# Side-chain changes in a minibinder against PilT

The target is the twitching motility protein PilT from Rickettsiales, possibly a single domain of it.

Target sequence: MKAVFDTNILIDYLSGNLLTYKELKLYKNPQISIITKMEILVGASKDNQEMIREFLDNFTIINLNEEIAEVTVGIRKEHKIKLPDAIIWATAKYSNSLLITRNTKDFPAQAPDIKIPYNI

Starting design, a 76-residue minibinder: MVRAPREELLEIRRQLRELIEEAKEVPSLWPYWMKRFILQAIENALNGGEWIDIPENEIIAARRVVEVFKEELKKF

The two are predicted to dock like this:
């Protein structure tokens, strides 16, 4: 099974949350949206930039394209979700992957393609 | 921010360096990176003072990461 990891999961990992690394181990080829890479790097200190880039290279990074944009539009019309979150979910759909996230507020938890791996 | 004894952070640093070194023969991707990020947080916080200001979440994570990975090494 393939997975796209939401930004909050990566932030948990970078903060030493041990439940996160157990979830990451379940997938041979973990994926992230280019949006997640951007969000992580925006939040990174200058001292950590190089290390974080090396870490992120362990993920398959999926760029925004026309197909993902069309899926994003559909998500926005159907759900009241902020554009960055809609792009991340659209990336998972485009890649035929689960979306791994802790965001139960914005994502419908009952959606069959969304996995909530743990609660904090 | 909380204040932690410098000697505690030095011991955590020593333990993390040892755990990273012991894993070099068969490094596991995710435990390796977690130890690396925590080690970097400790190194960034350290200075010459007896008491070190460090974000509370970082010192809690450091203590927990060392505890967990030391426990795993004791098993055979």
């Amino acid at each position: 099974m393939k997975a796209v990891f939401d930004t909050n999961i990566l932030i948990d990992y970078l903060s030493g949350n041990l439940l996160t690394y157990k979830e990451l181990k379940l997938y041979k080829n973990p994926q992230i949206s280019i949006i997640t890479k951007m969000e992580i790097l925006v939040g990174a200190s200058k001292d950590n930039q190089e290390m974080i880039r090396e870490f992120l290279d362990n993920f398959t990074i999926i760029n925004l394209n026309e197909e993902i944009a069309e899926v994003t539009v559909g998500i926005r019309k159907e759900h009241k979700i902020k554009l960055p979150d809609a792009i991340i979910w659209a990336t998972a759909k485009y890649s035929n992957s689960l979306l791994i996230t802790r965001n139960t507020k914005d994502f419908p938890a009952q959606a069959p393609d969304i996995k909530i791996p743990y609660n904090i | 921010m909380v204040r932690a004894p410098r000697e505690e952070l030095l011991e955590i640093r020593r333990q993390l360096r040892e755990l990273i070194e012991e894993a070099k023969e068969v490094p596991s991707l995710w435990p390796y990176w977690m130890k690396r990020f925590i080690l970097q947080a400790i190194e960034n916080a350290l200075n010459g003072g007896e008491w070190i200001d460090i974000p509370e979440n970082e010192i809690i994570a450091a203590r927990r990461v060392v505890e967990v990975f030391k426990e795993e090494l004791k098993k055979f």

The binder lays its second helix against a mostly helical target surface. Binder Trp30, Trp33, Met34 and Phe37 cover a patch that includes target Tyr13, Leu14, Tyr21, Met51 and Phe55. From the binder's third helix, Ala61, Val68 and Phe69 meet the stretch containing target Gly16, Leu18 and Tyr21.

Every structure and binding effect here is computed rather than measured. Each mutant is made from, and compared with, the best design so far, called the parent. Changes are always in the binder.

## Mutant 1

Problem: Ala41, in helix 2, has no steady contact with the target. What does Ala41 to Lys do?

Solution: Computed binding goes up, and this mutant becomes the parent. Lys41 grazes target Leu14 and Ser15. Its longer reach may help, though such light contact explains little.

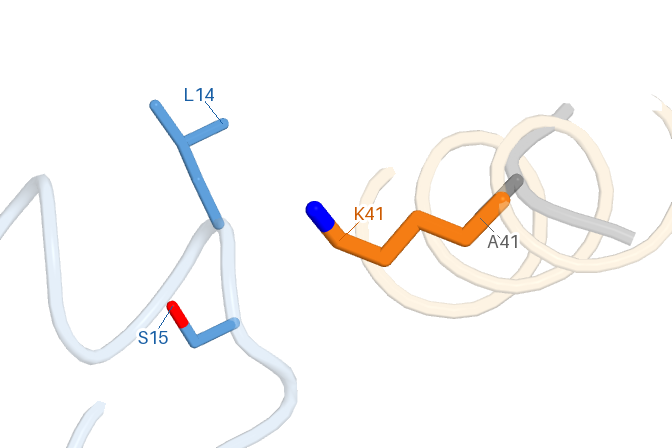
Ala41 to Lys beside target Leu14 and Ser15, with the old side chain gray, the new one orange and target residues blue. In every panel, a dashed line is a polar contact in that particular model; some don't hold up in repeat predictions, and the text doesn't count them.

## Mutant 2

Problem: In helix 2, Trp33 lies against target Tyr13, Met51, Glu54 and Phe55, and Gln40 against target Met51. What follows from Trp33 to Leu with Gln40 to Leu?

Solution: Predicted affinity falls sharply, and the parent stays. The mutant has no reliable placement on the target. Leucine probably cannot cover the surface that tryptophan's broad ring does, but the two changes are not separated.

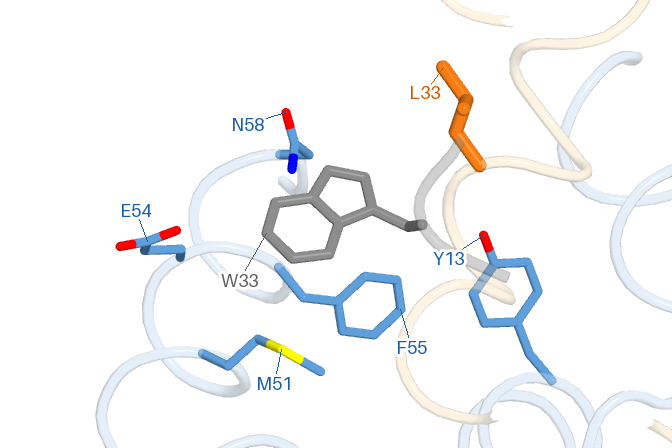
Trp33 to Leu, with target Tyr13, Met51, Glu54 and Phe55.

## Mutant 3

Problem: Val68, in helix 3, touches target Leu18. How does Val68 to Phe fare?

Solution: The modelled interface improves, and Phe68 is carried forward. The ring keeps target Leu18 and also reaches Tyr21 and Lys22, while binder Val65 settles against target Gly16. The extra nonpolar packing apparently outweighs two losses: binder Arg64 eases off target Leu18, and binder Glu72 loses a hydrogen bond to target Tyr21.

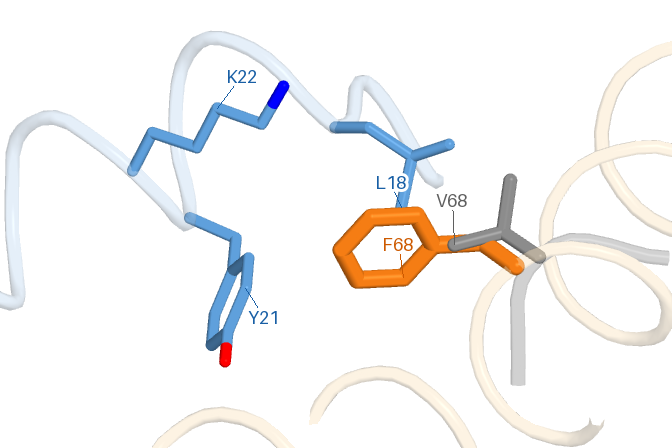
Val68 to Phe, with target Leu18, Tyr21 and Lys22.

## Mutant 4

Problem: Loop residue Pro27 makes no lasting target contact, and Arg64 in helix 3 only brushes target Leu18. What happens with Pro27 to Gly plus Arg64 to Glu?

Solution: The pair is predicted to be very harmful and is dropped. No dependable complex emerges. Either a looser loop or the reversed charge could be responsible.

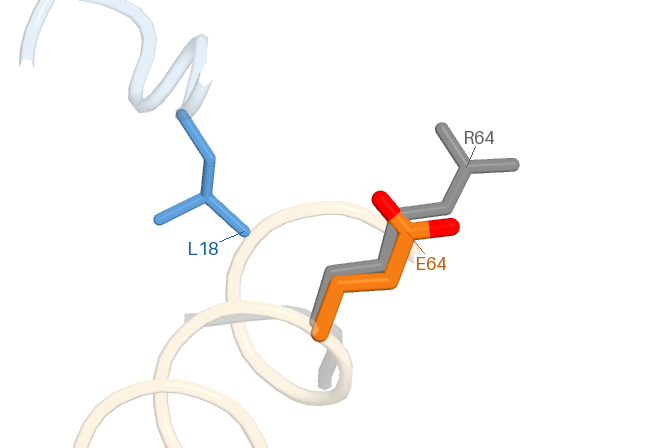
Arg64 to Glu, with target Leu18.

## Mutant 5

Problem: What does Arg64 to Glu do alone, at that glancing contact with target Leu18?

Solution: It is predicted to be harmless but brings no gain, so the parent keeps Arg64. Glutamate brushes target Leu18 just as arginine does. Either charge seems acceptable here, which turns suspicion in mutant 4 toward Gly27.

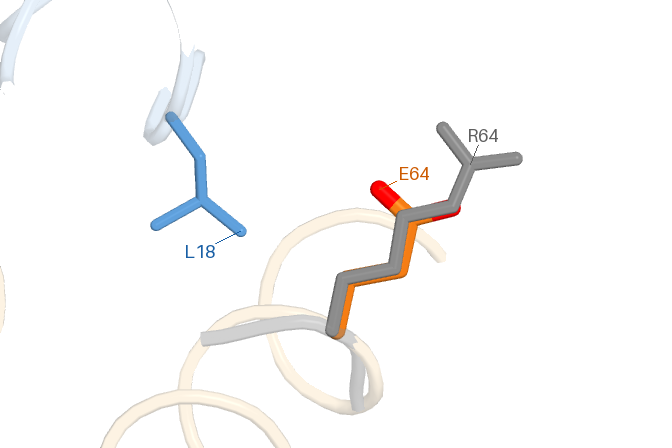
The single change Arg64 to Glu, beside target Leu18.

## Mutant 6

Problem: Ser28 sits in the loop before helix 2, without a steady target contact. What is the effect of Ser28 to Ala?

Solution: Computed binding holds about level, and the parent is unchanged. Alanine does not engage the target either, and the serine hydroxyl appears dispensable.

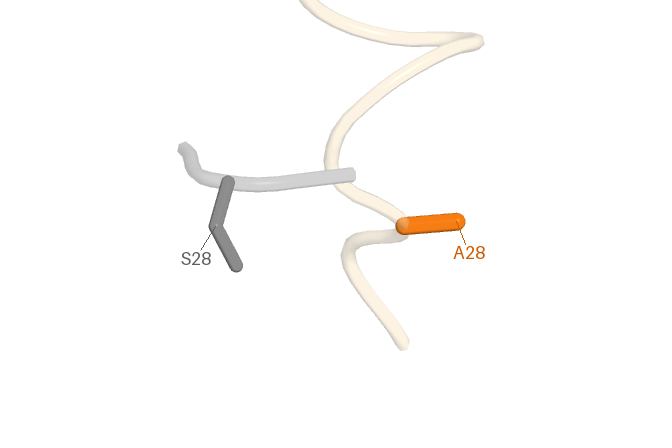
Ser28 to Ala, with no target residue near enough to draw.

## Mutant 7

Problem: In the parent, Trp33 rests on target Tyr13, Glu54 and Phe55, while Lys41 grazes target Leu14 and Ser15. What comes of Trp33 to Asn with Lys41 to Ala?

Solution: The modelled interface deteriorates badly, leaving no trustworthy bound arrangement, and neither change is kept. The starting design docks with Ala41, so the likelier cause is the exchange of a large aromatic ring for a small polar amide at position 33.

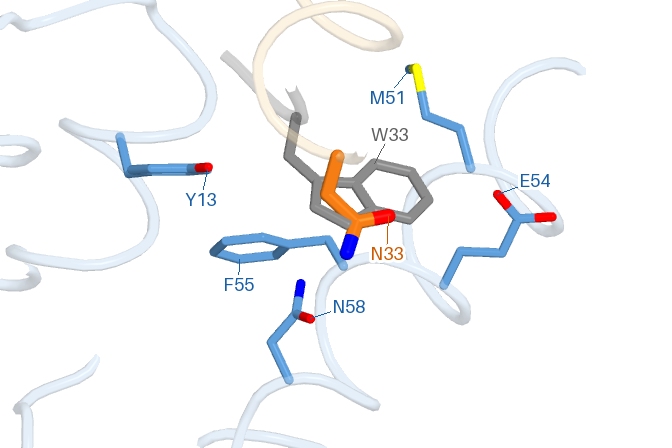
Trp33 to Asn, with target Tyr13, Met51, Glu54 and Phe55.

## Mutant 8

Problem: Pro27 has no steady partner on the target. How does Pro27 to Gly fare by itself?

Solution: It is predicted to weaken binding greatly, so Pro27 stays. The binder can no longer be placed with confidence, and this change is enough to account for mutant 4. Contacts offer no explanation. Proline restricts the backbone whereas glycine frees it, so loop stiffness may help position helix 2.

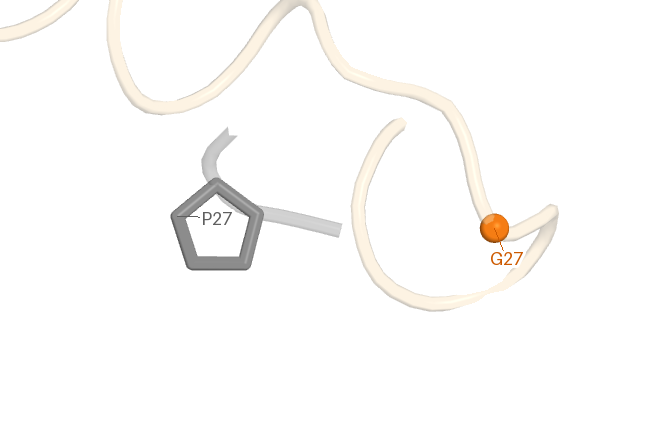
Pro27 to Gly, with no target residue within drawing range.

## Mutant 9

Problem: Phe37 in helix 2 nestles among target Leu14, Met51, Ile52 and Phe55, and Ala61 in helix 3 now skims target Ser15. What do Phe37 to Asn and Ala61 to Asn do?

Solution: Computed binding goes far down, with no convincing docked structure, and the parent stands. Asparagine is probably too small and polar for the hydrophobic pocket around position 37, although Asn61 may contribute.

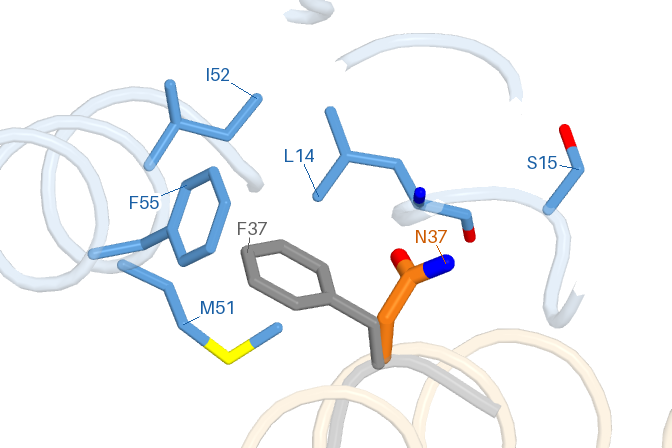
Phe37 to Asn, with target Leu14, Met51, Ile52 and Phe55.

## Mutant 10

Problem: Val26 is a loop residue with no regular target contact. Does Val26 to Ile alter anything?

Solution: Predicted affinity stays about the same, and Val26 is retained. Isoleucine also finds no target partner, and the loop seems to have room for its extra carbon.

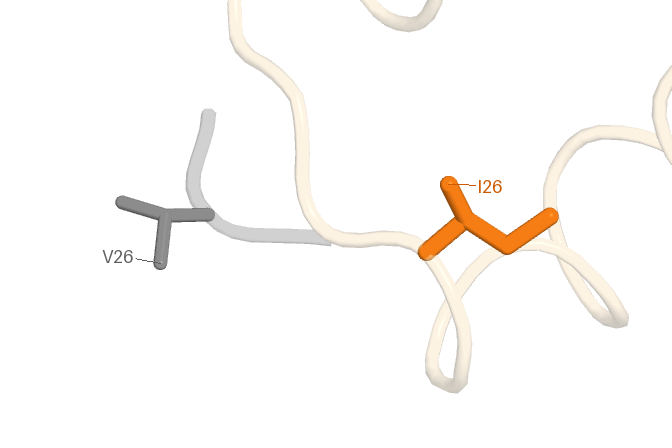
Val26 to Ile, with no target residue close enough to show.

## Mutant 11

Problem: Trp30, early in helix 2, makes a backbone hydrogen bond with target Tyr13 and contacts target Tyr13, Tyr21, Leu24, Lys25, Pro30, Phe55 and Phe59. Gln40 touches target Met51. What about Trp30 to Lys with Gln40 to Met?

Solution: Together they are predicted to weaken binding severely, and both are discarded. Lys30 has no stable target contact, and binder Met34 loses target Leu18. Met40 still meets target Met51 and adds Asn48, so the vacated tryptophan site is the more plausible cause. A flexible, charged chain is a poor match for that largely aromatic hollow.

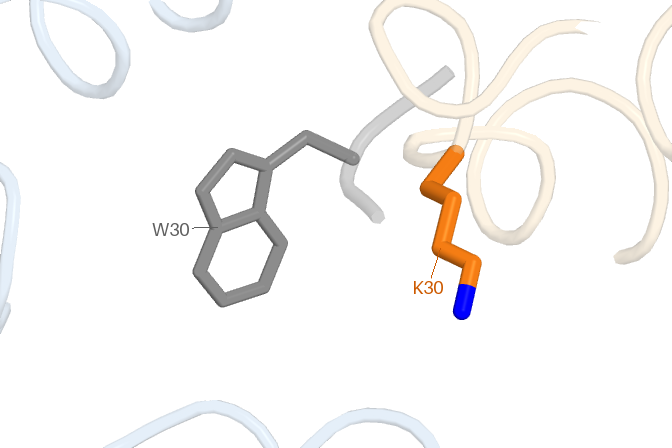
Trp30 to Lys, with no target residue near enough to draw.

## Mutant 12

Problem: Trp30 occupies the hollow by target Tyr13, Tyr21 and Phe59, and Phe37 the pocket by target Leu14 and Ile52. What results from Trp30 to Asn with Phe37 to Glu?

Solution: Predicted affinity falls steeply, and the parent remains. No reliable binding geometry is found. Both changes put polar groups where rings cover nonpolar surface, and burying a charge is costly, so either could be to blame.

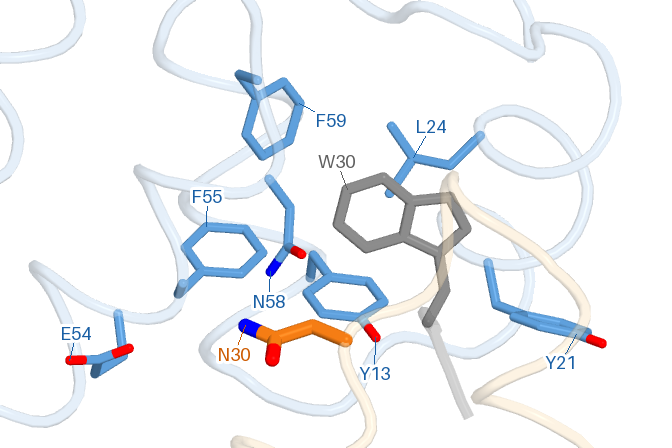
Trp30 to Asn, with target Tyr13, Tyr21, Leu24, Phe55 and Phe59.

## Mutant 13

Problem: Phe37 contacts target Leu14, Met51, Ile52 and Phe55, and Ala61 lightly touches target Ser15. Phe37 to Tyr and Ala61 to Ser each add a hydroxyl. What is the result?

Solution: The modelled interface deteriorates greatly, and the pair is set aside. Tyr37 trades target Phe55 for Asn48, Ser61 hydrogen-bonds to the backbone of target Ser15, and binder Ile38 loses target Gly16. The tyrosine hydroxyl may shift the ring within its nonpolar pocket, though an effect of Ser61 cannot be excluded.

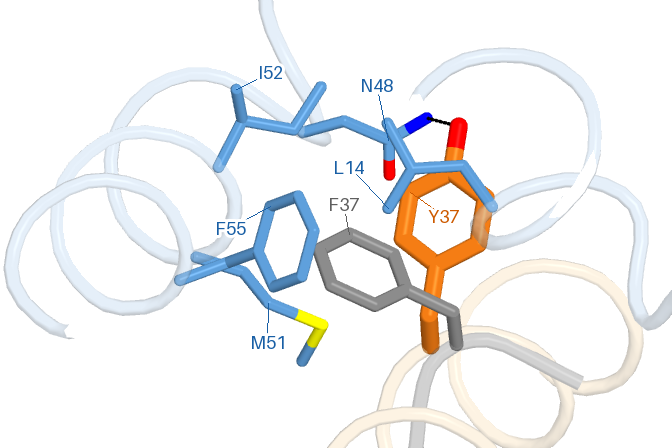
Phe37 to Tyr, with target Leu14, Asn48, Met51, Ile52 and Phe55.

## Mutant 14

Problem: Lys41 just reaches target Leu14 and Ser15, and Val65 in helix 3 sits against target Gly16. How do Lys41 to Phe and Val65 to Leu fare together?

Solution: The combination is predicted to be highly harmful and is not kept. It yields no credible complex. Glycine has no side chain, so Val65 lies close to the target backbone, where leucine may not fit. The bulky Phe41 could also interfere.

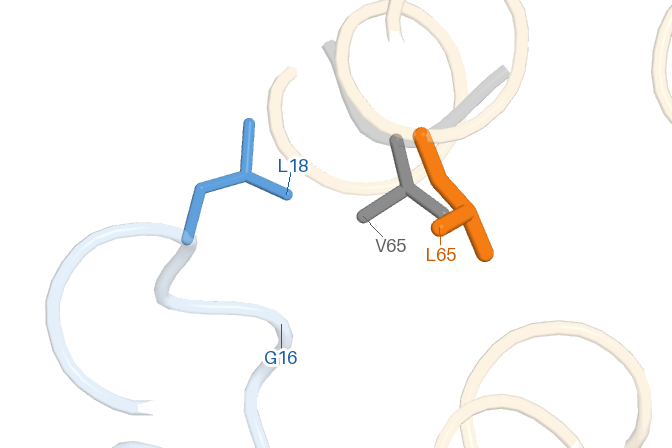
Val65 to Leu, with target Gly16 and Leu18.

## Mutant 15

Problem: In the parent, Arg36 of helix 2 lies along target Met51 and forms a salt bridge with target Glu54. What does Arg36 to Ala do?

Solution: Computed binding goes down a long way, so Arg36 stays. The mutant's position on the target is uncertain. Alanine offers neither the charge pairing nor the long chain for packing, and either loss could matter.

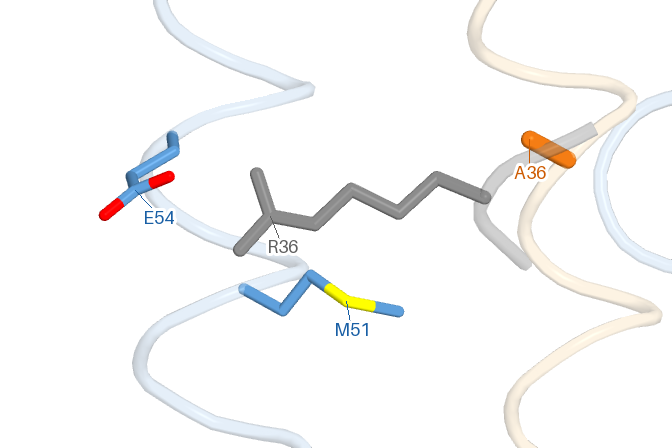
Arg36 to Ala, with target Met51 and Glu54.

## Mutant 16

Problem: Val65 rests against target Gly16. What follows from Val65 to Gln?

Solution: This change is predicted to weaken binding drastically, with no well-defined complex, and the parent keeps valine. Polar glutamine and the nonpolar leucine of mutant 14 are both longer than valine, which suggests that space is the constraint.

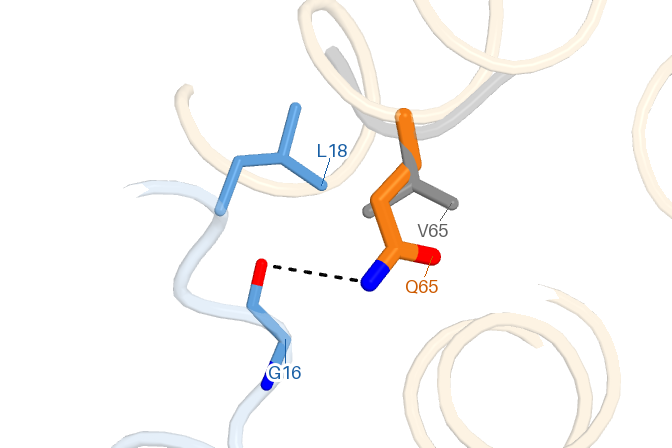
Val65 to Gln, with target Gly16 and Leu18.

## Mutant 17

Problem: Leu29 opens helix 2 and touches target Asn58 in the starting design, but in the parent neither it nor Ser28 has a steady target contact. What comes of Ser28 to Ala with Leu29 to Pro?

Solution: Predicted affinity rises, and both changes enter the parent. Pro29 meets target Asn58, Ala28 remains without a partner, and binder Met34 loses target Leu18. Since Ala28 alone is neutral in mutant 6, proline is the probable source of the gain. It suits the first turn of a helix and may steady the neighboring Trp30.

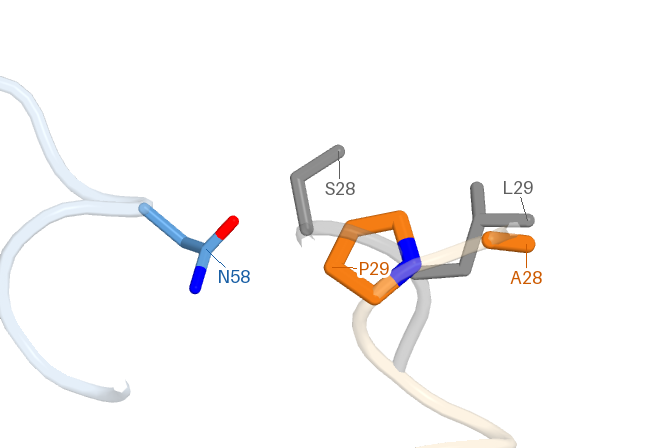
Leu29 to Pro and Ser28 to Ala, with target Asn58.

## Mutant 18

Problem: Lys35 in helix 2 has no consistent target contact, and Arg64 brushes target Leu18. What happens with Lys35 to Leu plus Arg64 to Glu?

Solution: The modelled interface improves greatly, and both changes are kept. Leu35 does not engage the target and Glu64 only skims target Leu18, so their own contacts do not explain the gain. Elsewhere, binder Gln40 and Glu72 gain hydrogen bonds to target Asn48 and Tyr21 respectively, and binder Phe69 reaches target Leu18. Binder Trp30, Trp33 and Met34 lose target Lys25, Met51 and Tyr21 respectively.

Glu64 alone is neutral in mutant 5, which points toward Leu35, perhaps through a more stable binder fold. Leu35 is never tried alone, however, and the two may act together.

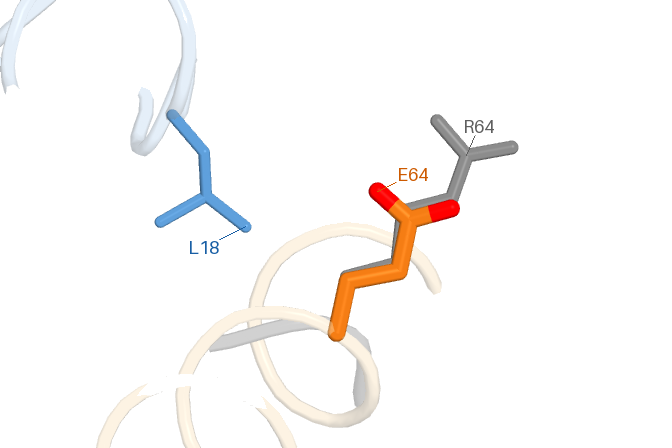
Arg64 to Glu, next to target Leu18.

## What this target wants from a binder

Mutant 18 is the best design overall, with far stronger predicted binding than the start and a confidently modelled interface. It carries Ala41 to Lys, Val68 to Phe, Ser28 to Ala, Leu29 to Pro, Lys35 to Leu and Arg64 to Glu.

Final sequence: MVRAPREELLEIRRQLRELIEEAKEVPAPWPYWMLRFILQKIENALNGGEWIDIPENEIIAAREVVEFFKEELKKF

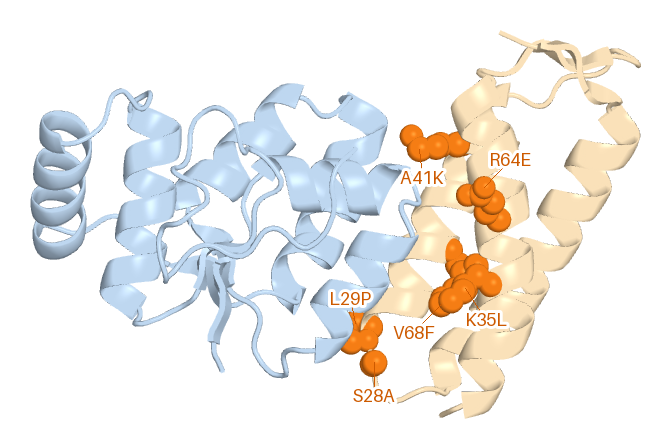
The whole final complex, with the target pale blue, the binder pale orange and side chains that differ from the start as orange spheres.

The predictions favor large aromatic side chains on helix 2: Trp30 in the hollow by target Tyr13, Tyr21 and Phe59, Trp33 over target Tyr13 and Phe55, and Phe37 among target Leu14, Met51, Ile52 and Phe55. Every mutant replacing one of them fares far worse, although each also carries a second change. Beside them, the long, positive Arg36 is favored against target Met51, even though its salt bridge is absent from the final model.

On helix 3, the predictions favor compact Val65 against target Gly16 and an aromatic ring at position 68, which joins binder Phe69 over target Leu18 and Tyr21. Binder Gln40 and Glu72 supply polar contacts, including a salt bridge from Glu72 to target Lys25. Prolines at 27 and 29 and leucine at 35 appear to help by shaping the binder, while positions 26, 28 and 64 tolerate the changes tried.

The predictions argue against smaller or more polar replacements for the three aromatic anchors, longer side chains at 65, alanine at 36 and glycine at 27.